Target, a TetR family transcriptional regulator: MSPRQRLTPDARRAQLLSVGARLFAAHPYDDVPMEQVAAEAGVSRALLYRHFPSKHALFAAVYRQAADRLLAQTRLDPADSLAEQLVQGMDVHLDYFVANRNAVLAANRVLAGDPVIQTIMTDELDALRARLLAVLPLADEGARAAVSGVLKSWLVFVRVLCVDWLTQETCTREQVRDVCVGAVLGALRPLLDQDPAPGHGSARDRPHGAPDPAPPLPPDRVRQANI

Starting minibinder: SELDKLAAQLKAALRKYYAAQGDSEEDKKKKKFYEKKLYKIAMKIIKEYDRQTGGDSGSSNVDLDNLTAKELASAMNRADFMLIDYKQANN

Here is the predicted structure of the unmutated complex.
Amino acid sequence: MSPRQRLTPDARRAQLLSVGARLFAAHPYDDVPMEQVAAEAGVSRALLYRHFPSKHALFAAVYRQAADRLLAQTRLDPADSLAEQLVQGMDVHLDYFVANRNAVLAANRVLAGDPVIQTIMTDELDALRARLLAVLPLADEGARAAVSGVLKSWLVFVRVLCVDWLTQETCTREQVRDVCVGAVLGALRPLLDQDPAPGHGSARDRPHGAPDPAPPLPPDRVRQANI
Amino acid sequence: SELDKLAAQLKAALRKYYAAQGDSEEDKKKKKFYEKKLYKIAMKIIKEYDRQTGGDSGSSNVDLDNLTAKELASAMNRADFMLIDYKQANN
């Protein structure tokens, strides 16, 4: 007879999250019964439901933990070119989508209407947008606001396209990456690829070493579009 | 190619610029030095791209001692998009 594990409530929650994470990675969402989670954790269903009142609550906690981990593991090198950062970010995110296909499809298809899942996705996209803004060469607040709006729309575009790619595979992985990178570069070019009027008469009054030119902002680490 | 060499120089200068982002007086002086260097490399990229493609050279009489954030960002963005176009044409 194996002794029952005696865990603090926090350690018990972490154990249940670990079991849930494994099962939601290995099986489609609908194929993971809460009874199997409880059995594999060696706990009663009552104890499981005390920590996670529903399957979608358990999944949401698993999904948030995975999203936070992926974001924390993402490193943007601000010395890389914009194109290099976008290619690297897309490659890491496509690897994540392939490795976590069941969880990605659960979040984006089965639970698409779940408000908790939507909040987690919105928070993740906002964090990625903030990291991308931090590494872009932005001249002023007007450019920052315009670029911020474009990135918000683009991250949604990437998520939809990558999720469709997981199920349809009508494009190669490289085509999906190149389309996503090309889309944002094309959208940003009219905002960023401009000659300033040289104003040497007024340049003498500008503060030296004032606002950091992008891309030389302090290091922020968002290379992956979690989409 | 010459653009590949210039892109590597730009990346190296950016790494040094990021290393100087502290608040010390030494870091502030290094930051100004590398802002000028970044601008110079970006303008070399623009000129070399124009030479290879038959474009109009981006000659500018920017005062490097009074280089603005806007002037630096513009040069860096233009160079980045020219490198993107160059790499797409050679892939």
């Amino acid at each position: 007879m194996s002794p029952r594990q005696r865990l603090t409530p926090d350690a018990r929650r972490a154990q249940l999250l670990s079991v849930g994470a494994r099962l939601f990675a290995a099986h489609p969402y609908d194929d993971v019964p809460m009874e199997q989670v409880a059995a594999e954790a060696g706990v009663s269903r009552a104890l499981l439901y005390r920590h996670f009142p529903s399957k979608h609550a358990l999944f949401a906690a698993v999904y948030r933990q995975a999203a936070d981990r992926l974001l924390a593991q993402t490193r943007l090198d601000p010395a890389d070119s914009l194109a290099e950062q976008l290619v690297q970010g897309m490659d890491v995110h496509l690897d994540y989508f392939v490795a976590n296909r069941n969880a990605v499809l659960a979040a984006n298809r089965v639970l698409a209407g779940d408000p908790v899942i939507q909040t987690i996705m919105t928070d993740e996209l906002d964090a990625l947008r903030a990291r991308l803004l931090a590494v872009l060469p932005l001249a002023d607040e007007g450019a920052r606001a315009a670029v911020s709006g474009v990135l918000k729309s683009w991250l949604v575009f990437v998520r939809v396209l990558c999720v469709d790619w997981l199920t349809q595979e009508t494009c190669t992985r490289e085509q999906v990456r190149d389309v996503c990178v090309g889309a944002v570069l094309g959208a940003l070019r009219p905002l960023l690829d401009q000659d300033p009027a040289p104003g040497h008469g007024s340049a003498r009054d500008r503060p030296h070493g004032a606002p950091d030119p992008a891309p030389p902002l302090p290091p922020d680490r968002v290379r992956q579009a979690n989409i | 190619s010459e653009l590949d060499k210039l892109a590597a120089q730009l990346k190296a200068a950016l790494r040094k610029y990021y290393a100087a982002q502290g608040d010390s007086e030494e870091d502030k002086k290094k930051k100004k030095f590398y802002e000028k260097k970044l601008y110079k490399i970006a303008m070399k990229i623009i000129k070399e791209y124009d030479r290879q493609t038959g474009g109009d050279s981006g000659s500018s009489n920017v005062d490097l001692d009074n280089l603005t954030a806007k002037e630096l960002a513009s040069a860096m963005n233009r160079a980045d998009f020219m490198l993107i176009d160059y790499k797409q044409a050679n892939n």

All structures and binding effects below were computed rather than measured, so each is a prediction.

## Step 1: Q21K and K31Y

The starting design served as the first template. Binder Q21, in a loop, and K31, on helix 2, made no steady contact with the target. Relative to the template, Q21K with K31Y was predicted to bind worse. The variant could not be placed reliably on the target, so contacts did not explain the loss. Neither mutation was kept.

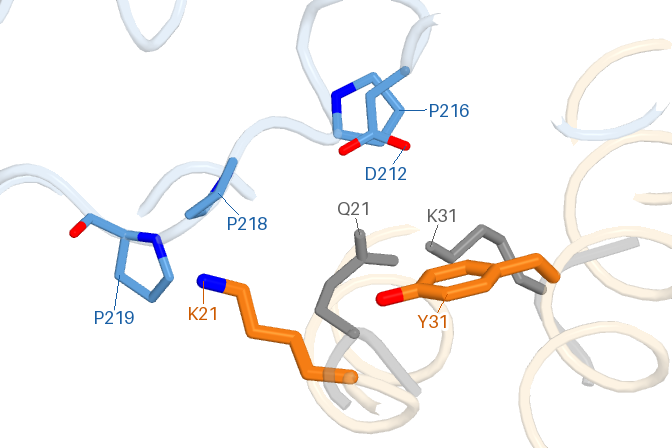
Q21K and K31Y overlaid on the template's pose near target D212, P216, P218 and P219, with old side chains gray, new ones orange and target residues blue. Each close-up shows one of several predicted models, with close polar atoms joined by dashes; a bond that most other predictions lack is treated as absent in the text.

## Step 2: L67R

Binder L67 lay in the loop before helix 3 and had no regular target partner. L67R appeared detrimental to predicted binding and was dropped. No dependable bound structure emerged, leaving the cause unclear.

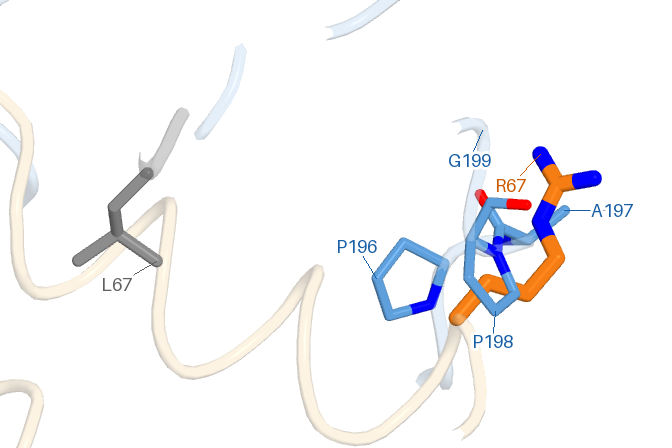
L67R overlaid on the template's pose near target P196, A197, P198 and G199.

## Step 3: R78I and D85Q

On binder helix 3, R78 lay against target D195 and formed a salt bridge with it, while D85 paired with target R189. Checked in silico, R78I with D85Q looked like a major downgrade and was discarded. The modeled complex was too uncertain to read. Removing charges that complemented the target was a plausible cause, although the mutations were not separated here.

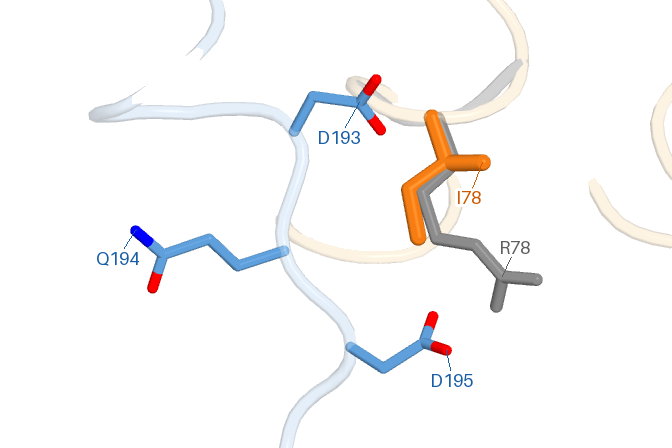
R78I overlaid on the template's pose beside target D193, Q194 and D195.

## Step 4: L72A and N77F

Also on binder helix 3, L72 had no steady target contact, whereas N77 rested against target P137 and L192 and hydrogen-bonded to their backbones. L72A with N77F left a weaker predicted binder, and the template stood. No reliable pose was found. A phenylalanine side chain cannot replace those hydrogen bonds, which may have mattered, but L72A could also have contributed.

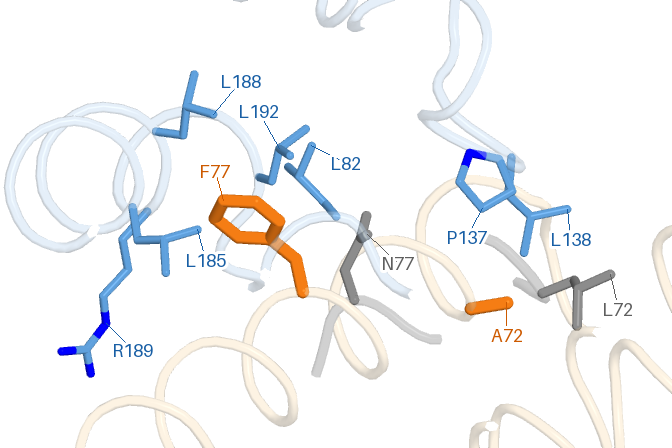
N77F and L72A, with target residues including P137, L138, L188 and L192.

## Step 5: I84Y

Binder I84, on helix 3, sat against target A83 and L185. The predicted effect of I84Y was stronger binding, and this variant became the template. Y84 touched the same residues, while the binder shifted and lost the packing of its K70 against target P196 and its R78 against target D195. The broader aromatic ring may have covered the nonpolar patch better than isoleucine did.

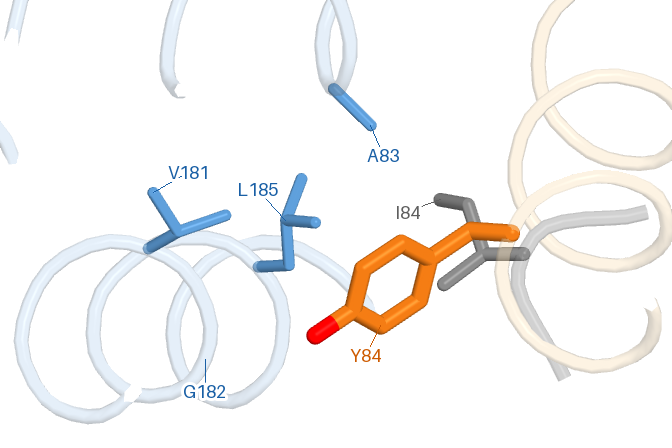
I84Y beside target A83, V181, G182 and L185.

## Step 6: F33K

Binder F33, on helix 2, did not engage the target. Following F33K, modeled binding was essentially unaltered, and the mutation was not kept. The pose moved, but K33 also found no partner, which probably explained why such a different side chain mattered so little.

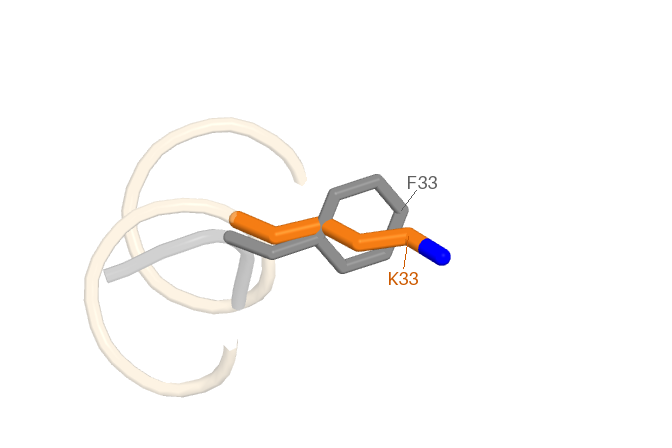
F33K, with no target residue near enough to show.

## Step 7: R78N

In the current template, binder R78 formed a salt bridge with target D193 and leaned on P196. Relative to that template, R78N was predicted to bind far worse, and it was rejected. The variant had no trustworthy placement. Asparagine is shorter and neutral, so the result suggested that this position needed a long, positive side chain facing the target's aspartates, consistent with step 3.

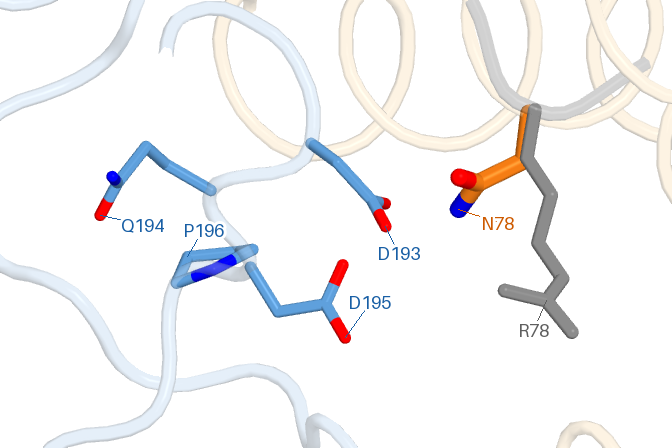
R78N beside target D193, Q194, D195 and P196.

## Step 8: L67M and E71V

Binder loop residue L67 still lacked a target partner, while E71, on helix 3, touched target P198. L67M with E71V appeared severely detrimental to predicted binding, and neither was retained. New contacts could not be assigned with confidence. Valine is shorter than glutamate and less suited to a helix, which offered one explanation, but its effect could not be separated from that of L67M.

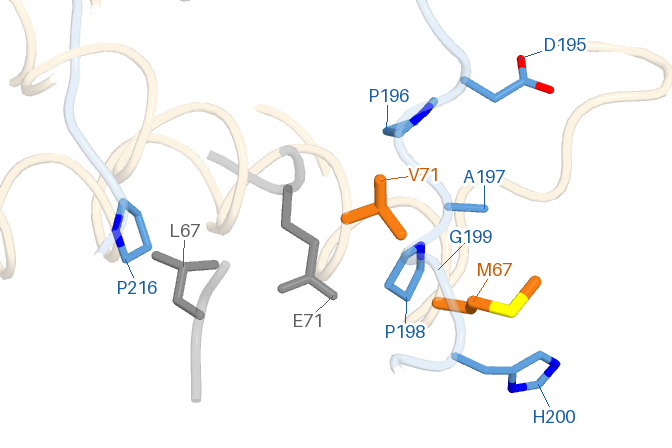
E71V and L67M overlaid on the template's pose, with target residues including P196, A197, P198 and G199.

## Step 9: L14K and M76Q

Binder L14, on helix 1, contacted target A79, and M76, on helix 3, had no steady partner. Checked in silico, L14K with M76Q looked like a large upgrade, and both entered the template.

K14 still touched target A79, and Q76 now met target P137. In the shifted pose, binder D80 gained a hydrogen bond to the backbone of target L82 and binder F81 reached target L188, while binder S74 lost its hydrogen bond to target Q194. Lysine and glutamine can pack through their carbon chains while leaving polar tips in water, which may have helped the binder settle against these loops. Neither mutation could be credited alone.

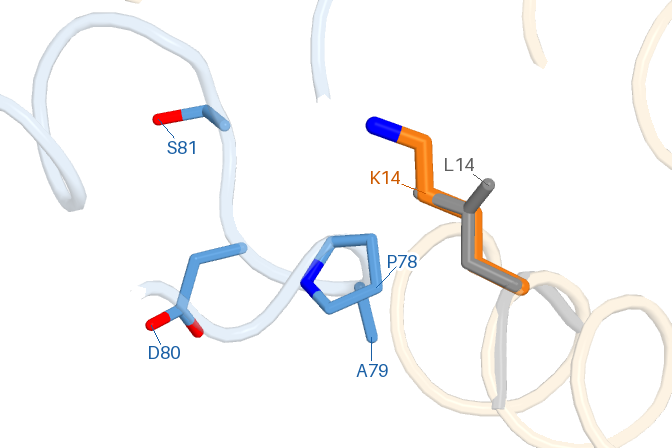
L14K near target P78, A79, D80 and S81, with the previous binder overlaid on the new pose.

## Step 10: D85L

Binder D85 formed a salt bridge from helix 3 to target R189. D85L left a much weaker predicted binder and was set aside. L85 made no steady contact, and the pose changed. Binder Y84 picked up target V181, but binder Q76, D80 and F81 lost the contacts they had gained in step 9. The charge pair with target R189 probably helped hold helix 3 in position, which also fitted the loss in step 3.

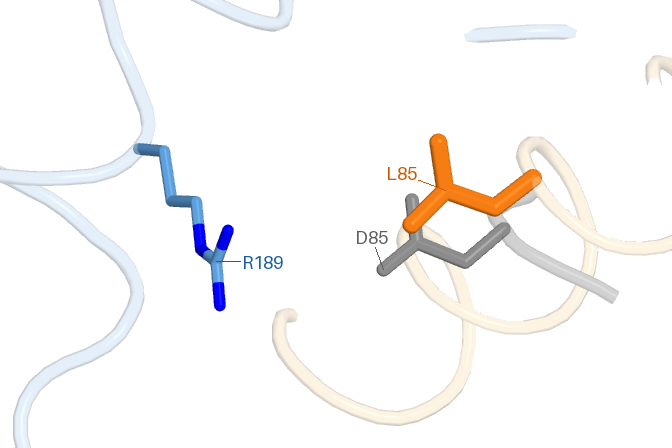
D85L beside target R189.

## Step 11: F81K

Binder F81, on helix 3, nestled among target L185, L188, R189, L192 and D193. The predicted effect of F81K was much weaker binding, so phenylalanine stayed. K81 touched only target R189, bringing like charges together. The binder moved, and its Q76 and N77 lost hold of target P137. Losing hydrophobic cover over the leucines and adding repulsion probably both contributed.

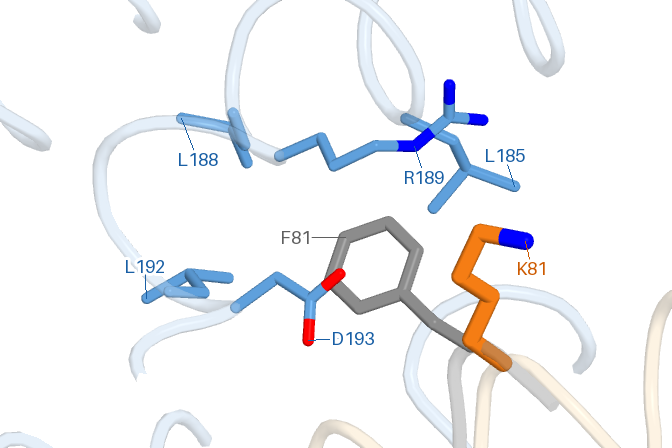
F81K among target L185, L188, R189, L192 and D193.

## Step 12: S57I

Binder S57 sat in a loop without a stable target contact. Following S57I, computed binding was about the same, and the template was unchanged. Although the pose shifted, I57 also stayed out of the interface, so its added hydrophobic surface apparently had nothing on the target to cover.

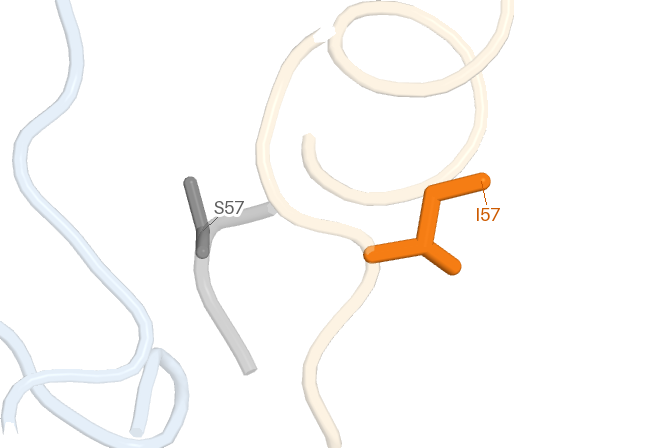
S57I, with the previous binder overlaid on the new pose and no target residue close enough to show.

## Step 13: R78K

Binder R78 was paired with target D193 through a salt bridge. Relative to the template, R78K was expected to bind about equally well, and it was not adopted. K78 preserved the bridge despite a shift in pose. Set beside the isoleucine and asparagine variants, this suggested that positive charge and reach mattered more than arginine's particular shape.

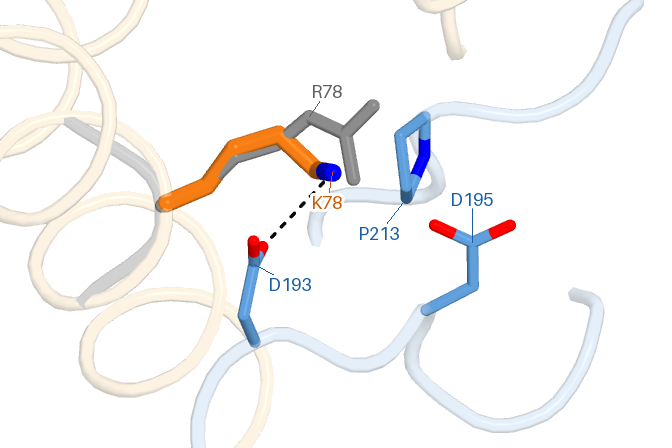
R78K near target D193, D195 and P213, with the previous binder overlaid on the new pose.

## Step 14: M82R

Binder M82, on helix 3, made no lasting contact with the target. M82R appeared beneficial to predicted binding and was carried into the template. R82 formed a salt bridge with target D193, while binder R78 gave up its own bridge to that residue and packed against it instead. As the pose adjusted, binder K70 paired with target D140, and binder S74 regained its hydrogen bond to the backbone of target Q194. Extra positive charge near this acidic loop may have favored the new arrangement.

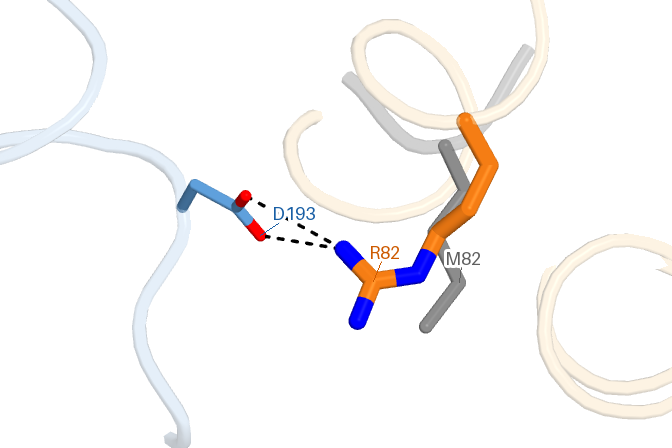
M82R beside target D193.

## Step 15: K11R

Binder K11, on helix 1, lay against target A79 and D80 and formed salt bridges with target D80 and E84. Checked in silico, K11R looked like a wash, and lysine was retained. In a shifted pose, R11 still touched target A79 and paired with target D80, but no longer with E84. The bridge to E84 therefore seemed dispensable.

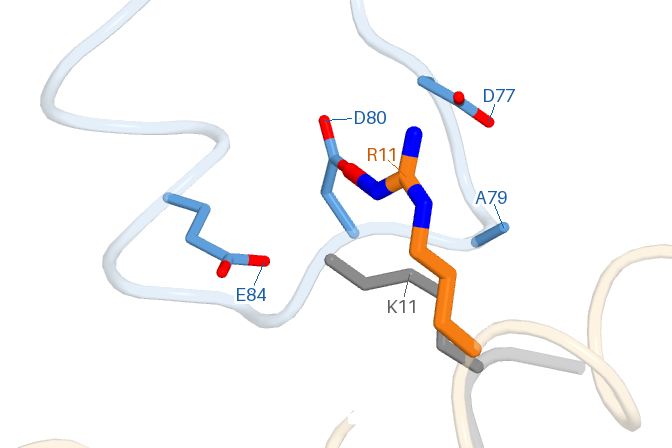
K11R near target D77, A79, D80 and E84.

## Step 16: N61D and D80E

Binder loop residue N61 had no target partner. Binder D80, on helix 3, touched target S81 and L82 and hydrogen-bonded to the latter's backbone. N61D with D80E left an about equally good predicted binder, and neither was carried forward. D61 remained unengaged, while E80 kept the hydrogen bond and the contact with target S81. Binder K11 lost its bridge to target E84. Either acidic side chain seemed able to accept the backbone hydrogen bond.

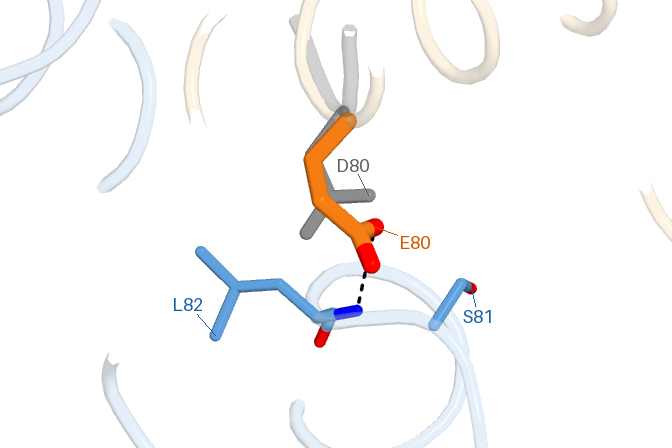
D80E beside target S81 and L82.

## Step 17: F81W

Binder F81 still occupied the patch formed by target L185, L188, R189, L192 and D193. The expected effect of F81W was weaker binding, and it was dropped. W81 reached the same residues, but binder D80 lost its contact with target S81 and its hydrogen bond to target L82. Binder K11 also stopped packing against target D80. The bulkier ring may have fitted only at the expense of these other contacts.

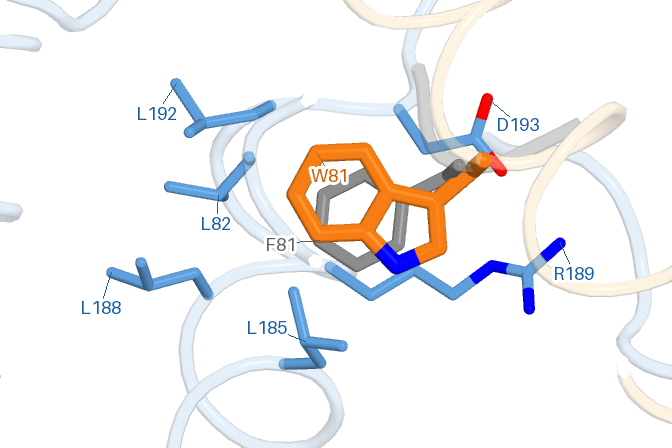
F81W among target L82, L185, L188, R189, L192 and D193.

## Step 18: N61T and R82K

Binder N61 remained without a partner, and binder R82 formed a salt bridge with target D193. Following N61T and R82K, predicted binding was essentially unaltered, so the template stayed. Neither T61 nor K82 made a steady target contact. Unless N61T compensated, this suggested that the gain in step 14 owed more to positive charge at position 82, or to removing methionine, than to that specific bridge.

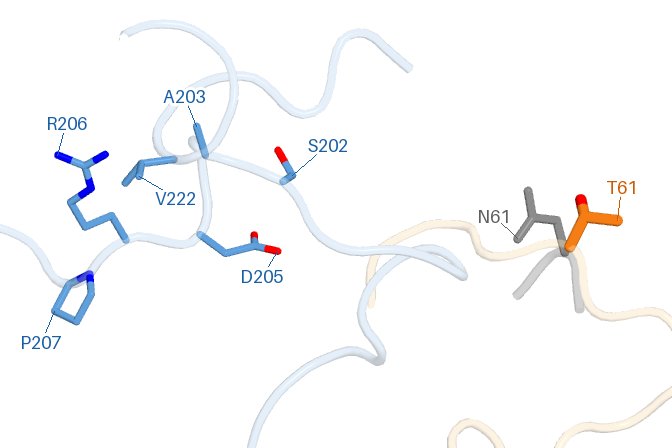
N61T, with target residues including S202, A203, D205 and R206.

## The best design and what the predictions favored

The best design carried L14K, M76Q, M82R and I84Y. It was predicted to bind far better than the start, and its interface was modeled with confidence.

Final sequence: SELDKLAAQLKAAKRKYYAAQGDSEEDKKKKKFYEKKLYKIAMKIIKEYDRQTGGDSGSSNVDLDNLTAKELASAQNRADFRLYDYKQANN

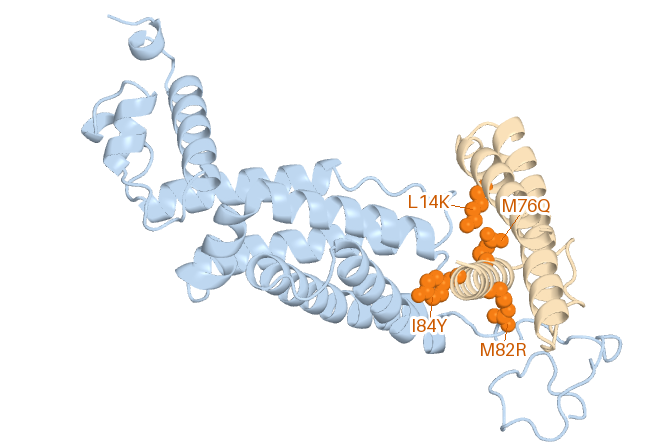
The whole final complex, with the target pale blue, the binder pale orange and side chains that differ from the start as orange spheres.

The predictions favored an interface carried mainly by binder helix 3, with aromatic side chains over the target's hydrophobic patch. Phenylalanine at binder position 81 suited target L185, L188 and L192, and tyrosine did better than isoleucine at position 84 against target A83 and L185.

Around that patch, they favored complementary charges: aspartate at binder position 85 for target R189, and arginine or lysine at positions 78 and 82 near the target loop bearing D193 and D195. Target backbone groups were met by polar binder side chains, namely S74, N77 and either acid at position 80. On helix 1, binder R15 and a positive residue at position 11 paired with target D77 and D80, respectively. Binder K14 and Q76, resting on target A79 and P137, were strongly favored as a pair.

Mutations at binder positions 33, 57 and 61 made little predicted difference, but lacking a target contact did not make a position safe to change, as L67R and the Q21K and K31Y pair showed. Variants containing N77F or E71V also fared worse, though neither mutation was tested alone. The clearest things to avoid, according to the predictions, were removing the charge at binder position 78 or 85, and putting either a positive charge or a larger ring at position 81.